The target was a sulfurtransferase from Pseudomonadota.

Target sequence: MSNSPLISAEGLKAAVAAGKPVVVLDVSYDLPDPDSGLRAYLETHIPGALYADLGDVLSAHHGQGASGGRHPLPQRAEFASWLASQGVSNSTHVVVYDRNRCNFCVRLWWMLRWLGHDAVSVLDGGLQAWVATGGEVVSGPPPRPAASRFEVQPPLVDLVDAERVEQLLGDSAHVLIDARAAERYRGDVEPIDTVAGHIPGALNRPFALNFRPDGRFKSAQELRTEFTALLPANYVGLVNYCGSGVSATPNVLALELAGLGPASLYAGSWSDWSRRPGAPVEKGAP

Starting binder sequence: RYRFTREELIRLFAYFEPYMSPEDREYMERFEAAGKSTPEEEDEAREIIRRAYDSGGRELFDDLI

Structure prediction before any mutation:
Amino acid sequence: MSNSPLISAEGLKAAVAAGKPVVVLDVSYDLPDPDSGLRAYLETHIPGALYADLGDVLSAHHGQGASGGRHPLPQRAEFASWLASQGVSNSTHVVVYDRNRCNFCVRLWWMLRWLGHDAVSVLDGGLQAWVATGGEVVSGPPPRPAASRFEVQPPLVDLVDAERVEQLLGDSAHVLIDARAAERYRGDVEPIDTVAGHIPGALNRPFALNFRPDGRFKSAQELRTEFTALLPANYVGLVNYCGSGVSATPNVLALELAGLGPASLYAGSWSDWSRRPGAPVEKGAP
Amino acid sequence: RYRFTREELIRLFAYFEPYMSPEDREYMERFEAAGKSTPEEEDEAREIIRRAYDSGGRELFDDLI
Repeated sequence: MSNSPLISAEGLKAAVAAGKPVVVLDVSYDLPDPDSGLRAYLETHIPGALYADLGDVLSAHHGQGASGGRHPLPQRAEFASWLASQGVSNSTHVVVYDRNRCNFCVRLWWMLRWLGHDAVSVLDGGLQAWVATGGEVVSGPPPRPAASRFEVQPPLVDLVDAERVEQLLGDSAHVLIDARAAERYRGDVEPIDTVAGHIPGALNRPFALNFRPDGRFKSAQELRTEFTALLPANYVGLVNYCGSGVSATPNVLALELAGLGPASLYAGSWSDWSRRPGAPVEKGAP
Repeated sequence: RYRFTREELIRLFAYFEPYMSPEDREYMERFEAAGKSTPEEEDEAREIIRRAYDSGGRELFDDLI
């Protein structure tokens, strides 16, 4: 059994009003100012929400991770230990949100499913939707929840590394999907990495295309239509990547909404690929 | 936490320059020209990039992650 990957602001309000046991995690973040997410949280957050720092608890430090690239995944056991410290158990329903048009919170959704936890939802439209529907916000530090136990279970999502992607080059049955903006995909703009372009054969599905102007996800039918128009008629696997394994996770979620999941994540993404000696690169449109 | 390297800060300067104050732009020009930097100088450059990004550069590079 799987839960819906999305919960509306109205749905979350109803669950809280009914006293349902939900842990809410604010994943607000910004790469140019990594401390800004915590500052924003301390000023304004959903009542009872805890804070999850993408640059700290959702990423490994000093090359000790389960993946490569700029935001390497932590080891599964370390992440499980952190979840337990936040009062998350295997029976807890987790709701994740940010204030950044889902640039960051979907990474936490993916990571929970990577630990085998299916009871996780993304707040559709984030903090902005919560406020727009009259949701209360509070200031200050999070409550200190009692620690729980969290056991790692078989993954519900697939993680692949650069060696696997290398093996898949030229295999038309495994489709690579680049979630970056088109200009980065083409190699016209590369503000961070030393090599511009994309992984050979990758298609481009910028993650921003998954959202309505108000920040909510497009409907399952709209997403299915758009992905079906992009993807070849026959494939056996979809490998998603981006710059550093964060913004590709909205594409994984969108594929699942469209009934086209589950899809794999190359978490190291372009930041990892582009630093490999001899890794092939393509530029331009597909 | 990931922190932009000197090389990344110089590349980001090229793309965020239109959103920088004259003072911040002048600092980044000196930062680039110096060829090397102290940790304190890199922290200042990171703050300059943050200000430019927040001042309007955000829309240009929404998917920096």

All structures and outcomes here came from prediction, not measurement, and real binding may differ.

## Mutant 1

Changing arginine 1 to tyrosine, phenylalanine 4 to tyrosine and glutamate 8 to tyrosine was predicted to weaken binding severely. The binder could no longer be placed reliably. In the parent sequence, Arg1 formed salt bridges with target Asp35 and Asp53, which a neutral tyrosine cannot do, although the three replacements were not separated.

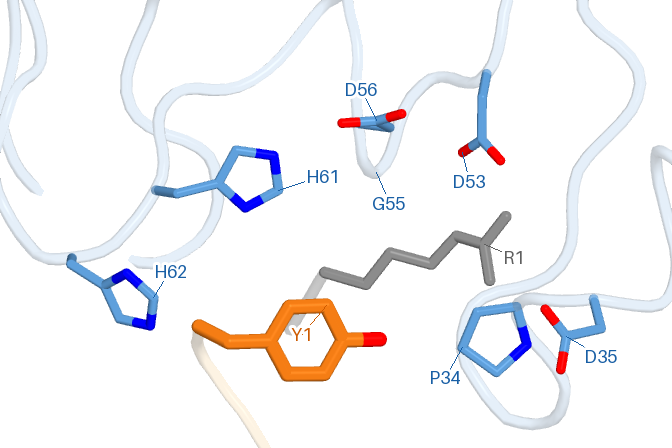
Arginine 1 to tyrosine near target Asp35 and Asp53, with the old side chain gray, the new one orange and target residues blue. Here and below, any dashes link polar atoms that lie close in one sampled model; the text follows the consensus of the predictions, so the two can differ.

## Mutant 2

With arginine 11 to tryptophan in helix 1 and phenylalanine 61 to methionine in helix 4, computed binding fell sharply. No dependable pose emerged. Arg11 had hydrogen-bonded to the backbone of target Ile192, perhaps beyond the reach of a rigid indole, while Phe61 had no regular contact.

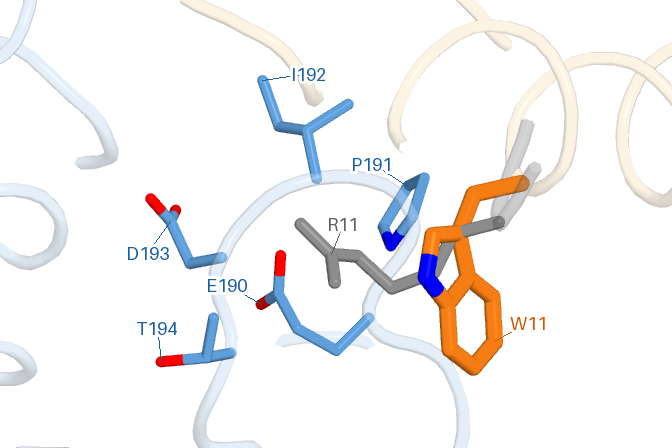
Arginine 11 to tryptophan beside target residues Glu190 to Thr194.

## Mutant 3

Arginine 58 to lysine and aspartate 63 to glutamate, both in helix 4, outperformed the parent sequence in silico. Lys58 kept the salt bridge to target Asp30. Glu63 only grazed target Ala181, where Asp63 had packed and hydrogen-bonded, so the contacts did not explain the gain. Both replacements were carried forward.

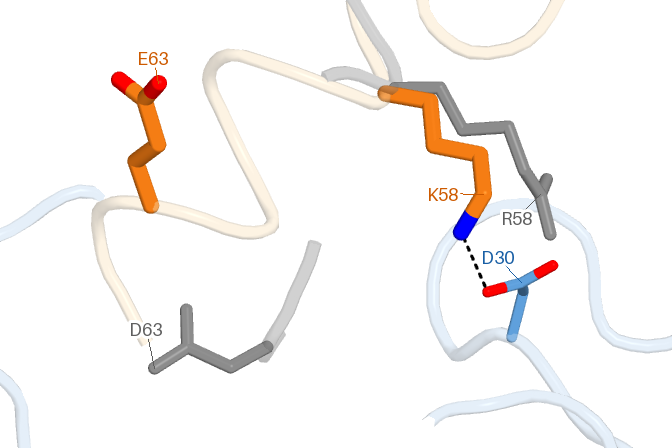
Arginine 58 to lysine and aspartate 63 to glutamate, shown with target Asp30.

## Mutant 4

Tyrosine 53 to phenylalanine in helix 3, with leucine 64 to threonine in helix 4, was far inferior by the score. Without its hydroxyl, residue 53 lost the hydrogen bond to target Asp30. The smaller, polar Thr64 gave up packing on target Val189 and made a backbone hydrogen bond to target Arg70. The binder shifted, and either replacement could have been responsible.

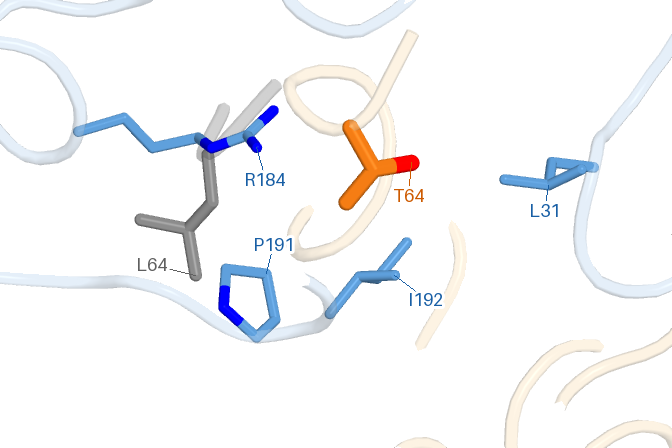
Leucine 64 to threonine among target Leu31, Arg184, Pro191 and Ile192.

## Mutant 5

Computed binding went down with tyrosine 27 to phenylalanine, aspartate 62 to methionine and isoleucine 65 to leucine. Residue 27 stayed clear of the target, Met62 merely brushed target Asn103, and the terminal Leu65 kept the backbone hydrogen bond to target Ala181. These contacts offered no clear cause.

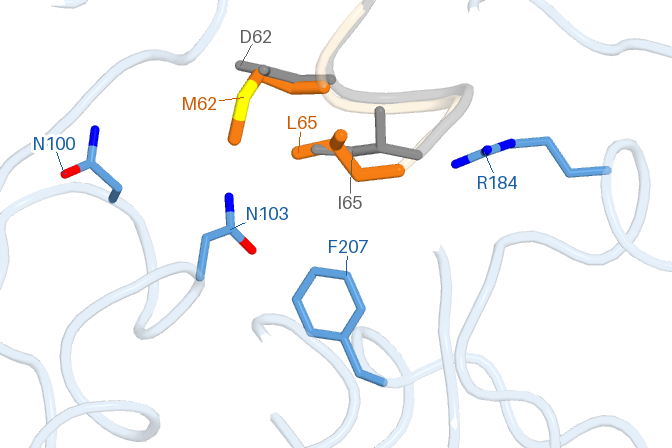
Isoleucine 65 to leucine and aspartate 62 to methionine near target Asn103, Arg184 and Phe207.

## Mutant 6

The mutant with tyrosine 2 to histidine and lysine 58 to proline underperformed badly in silico. His2 still lay against target Arg70 but no longer against Leu31. Pro58 lost the salt bridge to target Asp30 and may also have distorted helix 4, since proline lacks a backbone amide hydrogen. The binder moved, breaking Arg1's backbone hydrogen bond with target Gly55.

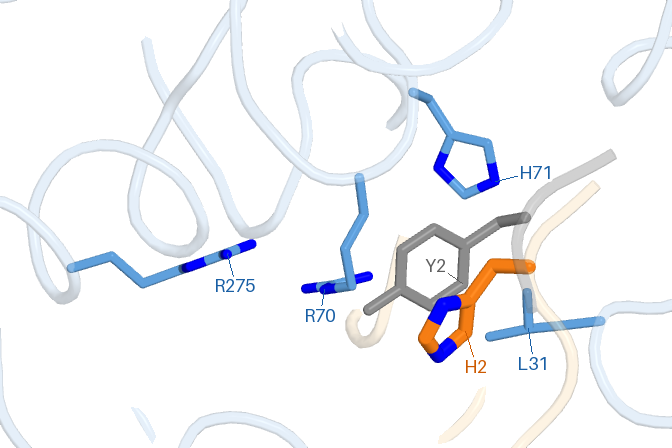
Tyrosine 2 to histidine near target Leu31 and Arg70.

## Mutant 7

Tyrosine 2 to leucine plus arginine 11 to glutamate was predicted to weaken binding greatly, leaving no credible pose. Tyr2 had packed against target Leu31 and Arg70, and Arg11 had hydrogen-bonded to the backbone of target Glu190 and Asp193. Glutamate cannot donate those bonds, and this acidic loop may have repelled it.

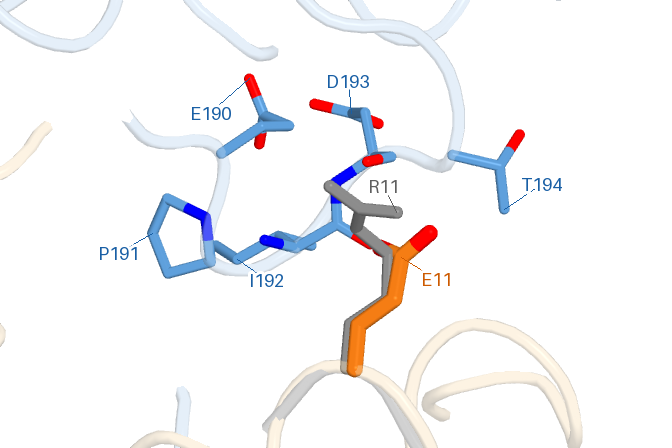
Arginine 11 to glutamate beside target Glu190, Ile192 and Asp193.

## Mutant 8

Tyrosine 53 to serine with isoleucine 65 to phenylalanine left computed binding about level. In a shifted pose, Phe65 entered a pocket lined by target Tyr29, Leu31, Leu54, His71, Phe104 and Val246, and its backbone hydrogen-bonded to the target loop from Ser244 to Ser247. Ser53 lost the bond to target Asp30 and most of tyrosine's packing, so gains and losses may have cancelled. Neither replacement was kept.

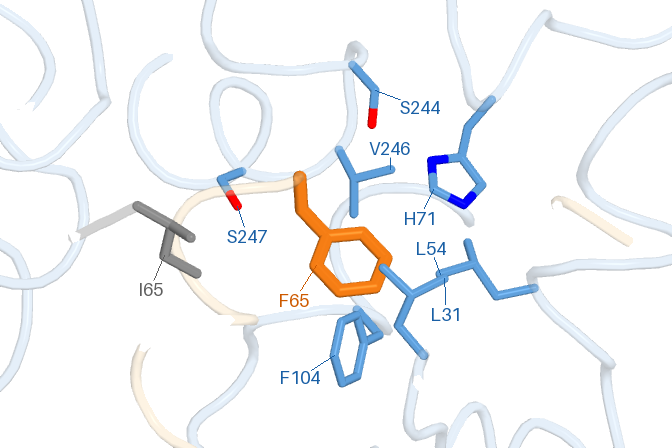
Isoleucine 65 to phenylalanine among target Leu31, His71, Phe104 and Val246.

## Mutant 9

Tyrosine 53 to tryptophan and phenylalanine 61 to tyrosine roughly matched the parent sequence in silico. Trp53 covered target Asp30, Pro32 and Asp33 without the hydrogen bond, and Tyr61 packed on target Pro32 and Ile192 as before. Both sites seemed to tolerate another aromatic ring, but the parent sequence stood.

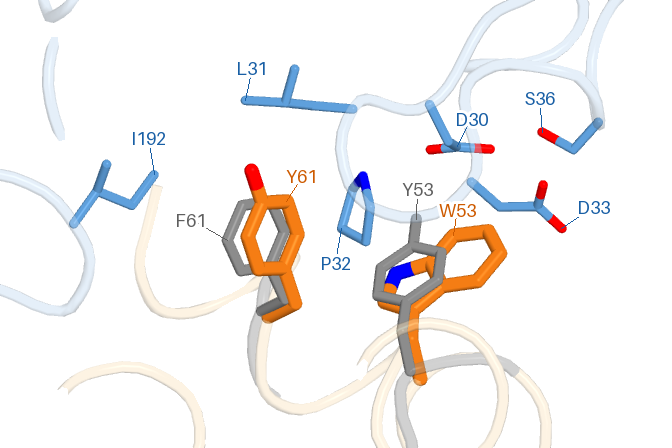
Tyrosine 53 to tryptophan and phenylalanine 61 to tyrosine near target Asp30, Pro32 and Ile192.

## Mutant 10

In the N-terminal loop, arginine 1 to lysine with phenylalanine 4 to tyrosine was inferior by the score. Lys1 preserved the salt bridges to target Asp35 and Asp53. Tyr4 kept target Pro32 but lost Leu31, possibly because a hydroxyl suited that nonpolar spot poorly. Lys58 also lost its salt bridge to target Asp30.

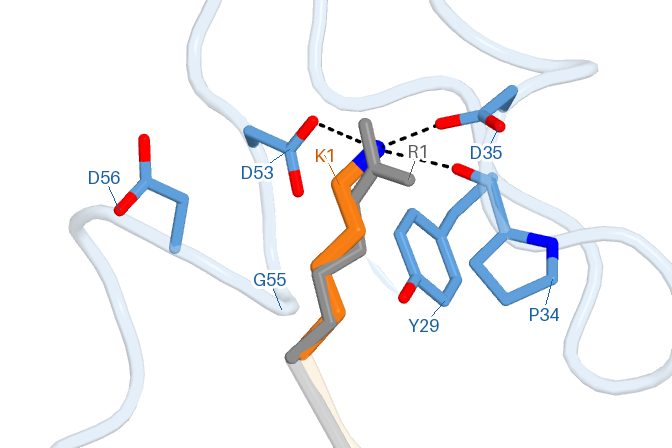
Arginine 1 to lysine near target Pro34, Asp35, Asp53 and Gly55.

## Mutant 11

Threonine 5 to glutamine, arginine 50 to tyrosine and lysine 58 to arginine sent computed binding steeply down. Gln5 made no consistent contact, Tyr50 added packing on target Pro32, and Arg58 still paired with target Asp30. Tyr2 slipped off target Leu31 and Glu7 off target Thr194, but that hardly explained so large a fall.

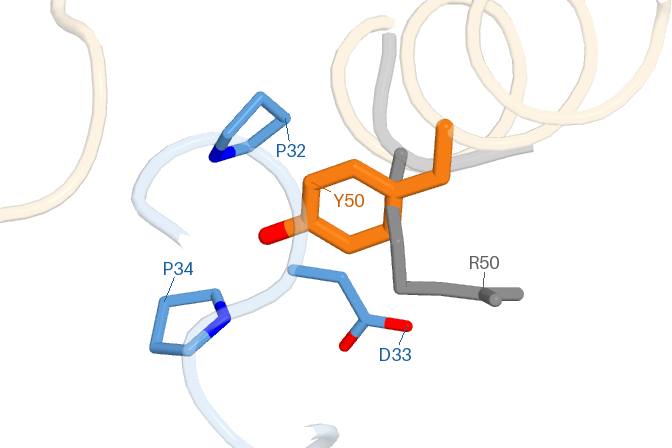
Arginine 50 to tyrosine beside target Pro32, Asp33 and Pro34.

## Mutant 12

Arginine 50 to alanine in helix 3, with isoleucine 65 to leucine, was predicted to strengthen binding. Ala50 still touched target Asp33, Leu65 added packing on target Phe207, and binder Asp54 gained a salt bridge to target Arg39. Leu65 had also appeared in the inferior mutant 5, so it could not be credited alone. This mutant became the parent sequence.

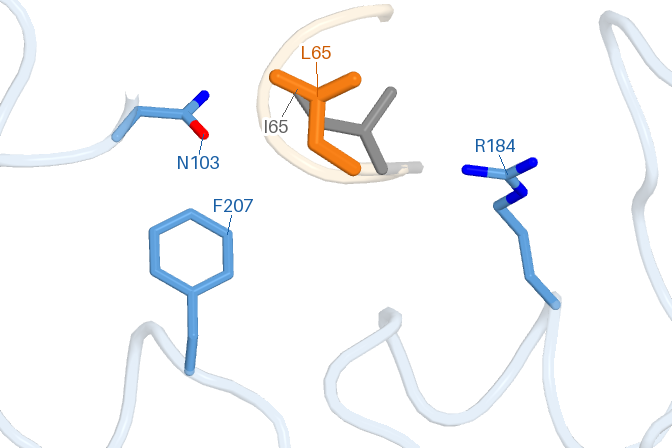
Isoleucine 65 to leucine near target Asn103, Arg184 and Phe207.

## Mutant 13

Tyrosine 15 to glutamate in helix 1 and aspartate 54 to alanine in helix 3 underperformed in silico. The Tyr15 ring had spanned target Val189, Glu190 and Pro191, whereas Glu15 reached only Pro191. Ala54 removed a like-charge pairing with target Asp33, but also the salt bridge to target Arg39. Lost packing and the lost bridge may both have mattered.

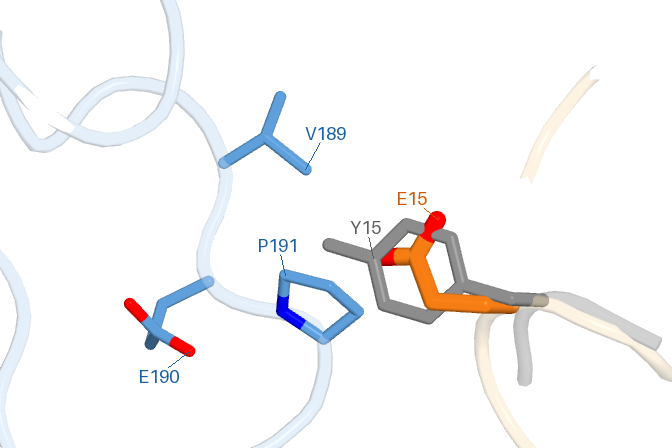
Tyrosine 15 to glutamate beside target Val189, Glu190 and Pro191.

## Mutant 14

Computed binding declined with glutamate 7 to isoleucine and leucine 65 to valine. Residue 7 only skimmed target Thr194 in either form. Val65 kept the backbone bond to target Ala181 but lost Phe207, suggesting that its side chain was too short.

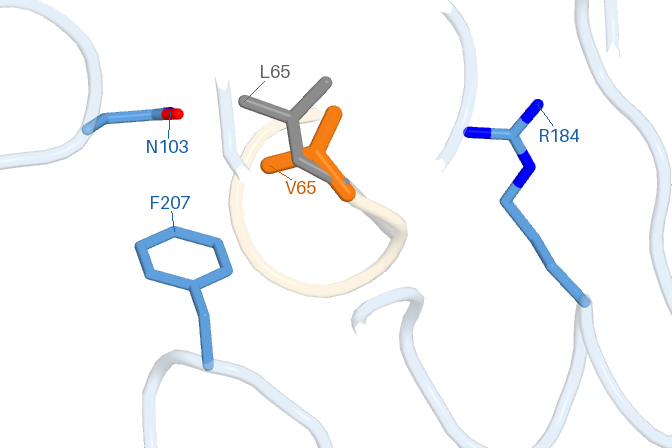
Leucine 65 to valine near target Asn103, Arg184 and Phe207.

## Mutant 15

Arginine 1 to methionine, phenylalanine 4 to methionine and glutamate 63 to isoleucine together were much inferior by the score. Met4 retained the packing on target Leu31 and Pro32, and Ile63 made only glancing contacts. The uncharged Met1 lost both salt bridges and the backbone bond to target Gly55, the likeliest cause. A new bridge from binder Arg3 to target Asp35 evidently did not compensate.

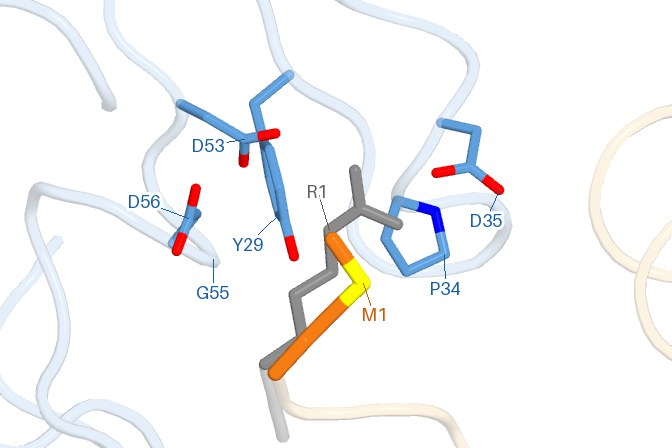
Arginine 1 to methionine near target Asp35, Asp53 and Gly55.

## Mutant 16

Isoleucine 49 to methionine and tyrosine 53 to serine in helix 3, with glutamate 59 to aspartate in helix 4, were superior by the score. Residue 49 remained marginal beside target Pro32. Ser53 shed tyrosine's packing but this time kept the hydrogen bond to target Asp30. Asp59 formed a salt bridge with target Arg101 that glutamate had not, Phe4 and Arg11 gained packing on target Ile192, and Lys58 bonded to the backbone of target Tyr29. Any of these could have helped, and all three replacements were kept.

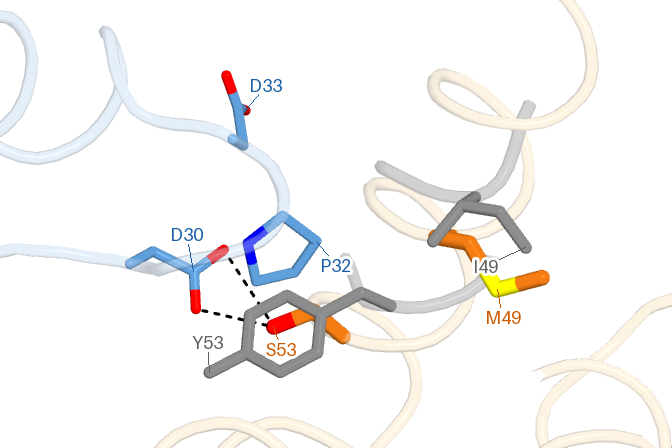
Tyrosine 53 to serine and isoleucine 49 to methionine near target Asp30, Pro32 and Asp33.

## Mutant 17

Glutamate 47 to alanine in helix 3 and leucine 60 to lysine in helix 4 made little difference to computed binding. Neither position engaged the target consistently before or after, and the parent sequence was retained.

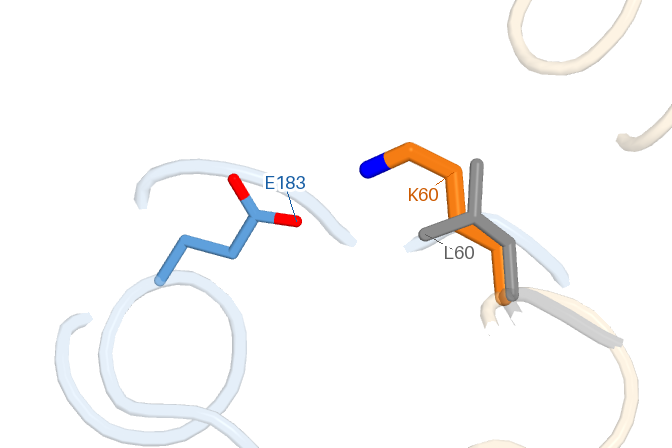
Leucine 60 to lysine, shown with target Glu183.

## What the predictions favored

Mutant 16 was the best design and far outperformed the starting binder in silico, with a confidently modelled interface. It carried Met49, Ala50, Ser53, Lys58, Asp59, Glu63 and Leu65.

Final binder sequence: RYRFTREELIRLFAYFEPYMSPEDREYMERFEAAGKSTPEEEDEAREIMARASDSGGKDLFDELL

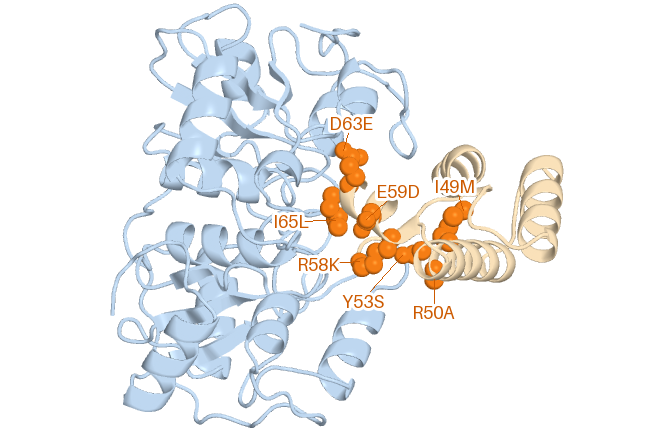
The final complex, with the target pale blue, the binder pale orange and side chains that differ from the start as orange spheres.

Because replacements always came in groups, single-position preferences remained inferences. The predictions favored positive or hydrogen-bond-donating side chains facing the target's acidic loops: Arg1 at Asp35 and Asp53, Arg11 along the loop around Ile192, and Lys58 at Asp30. In the final model, Ser53 also bonded to target Asp30, while Asp59 and Glu63 paired with target Arg101 and Arg184.

Between these polar anchors, the predictions favored aromatic and nonpolar packing: Tyr2 on target Arg70, Phe4 on target Leu31, Pro32 and Ile192, Tyr15 on target Val189 and Pro191, Phe61 on target Pro32, and Leu64 on target Pro191 and Ile192. Position 65 suited a sizeable hydrophobic residue, though its placement varied between models. The final Leu65 sat against target Leu31, His71, Phe104 and Val246, with its backbone bonded to the target loop from Ser244 to Val246. Small side chains sufficed at positions 50 and 53.

The predictions disfavored mutants that removed the charge at position 1, replaced Tyr2 or Arg11, put tyrosine at 4, glutamate at 15 or proline at 58, or shortened the hydrophobic side chains at 64 and 65.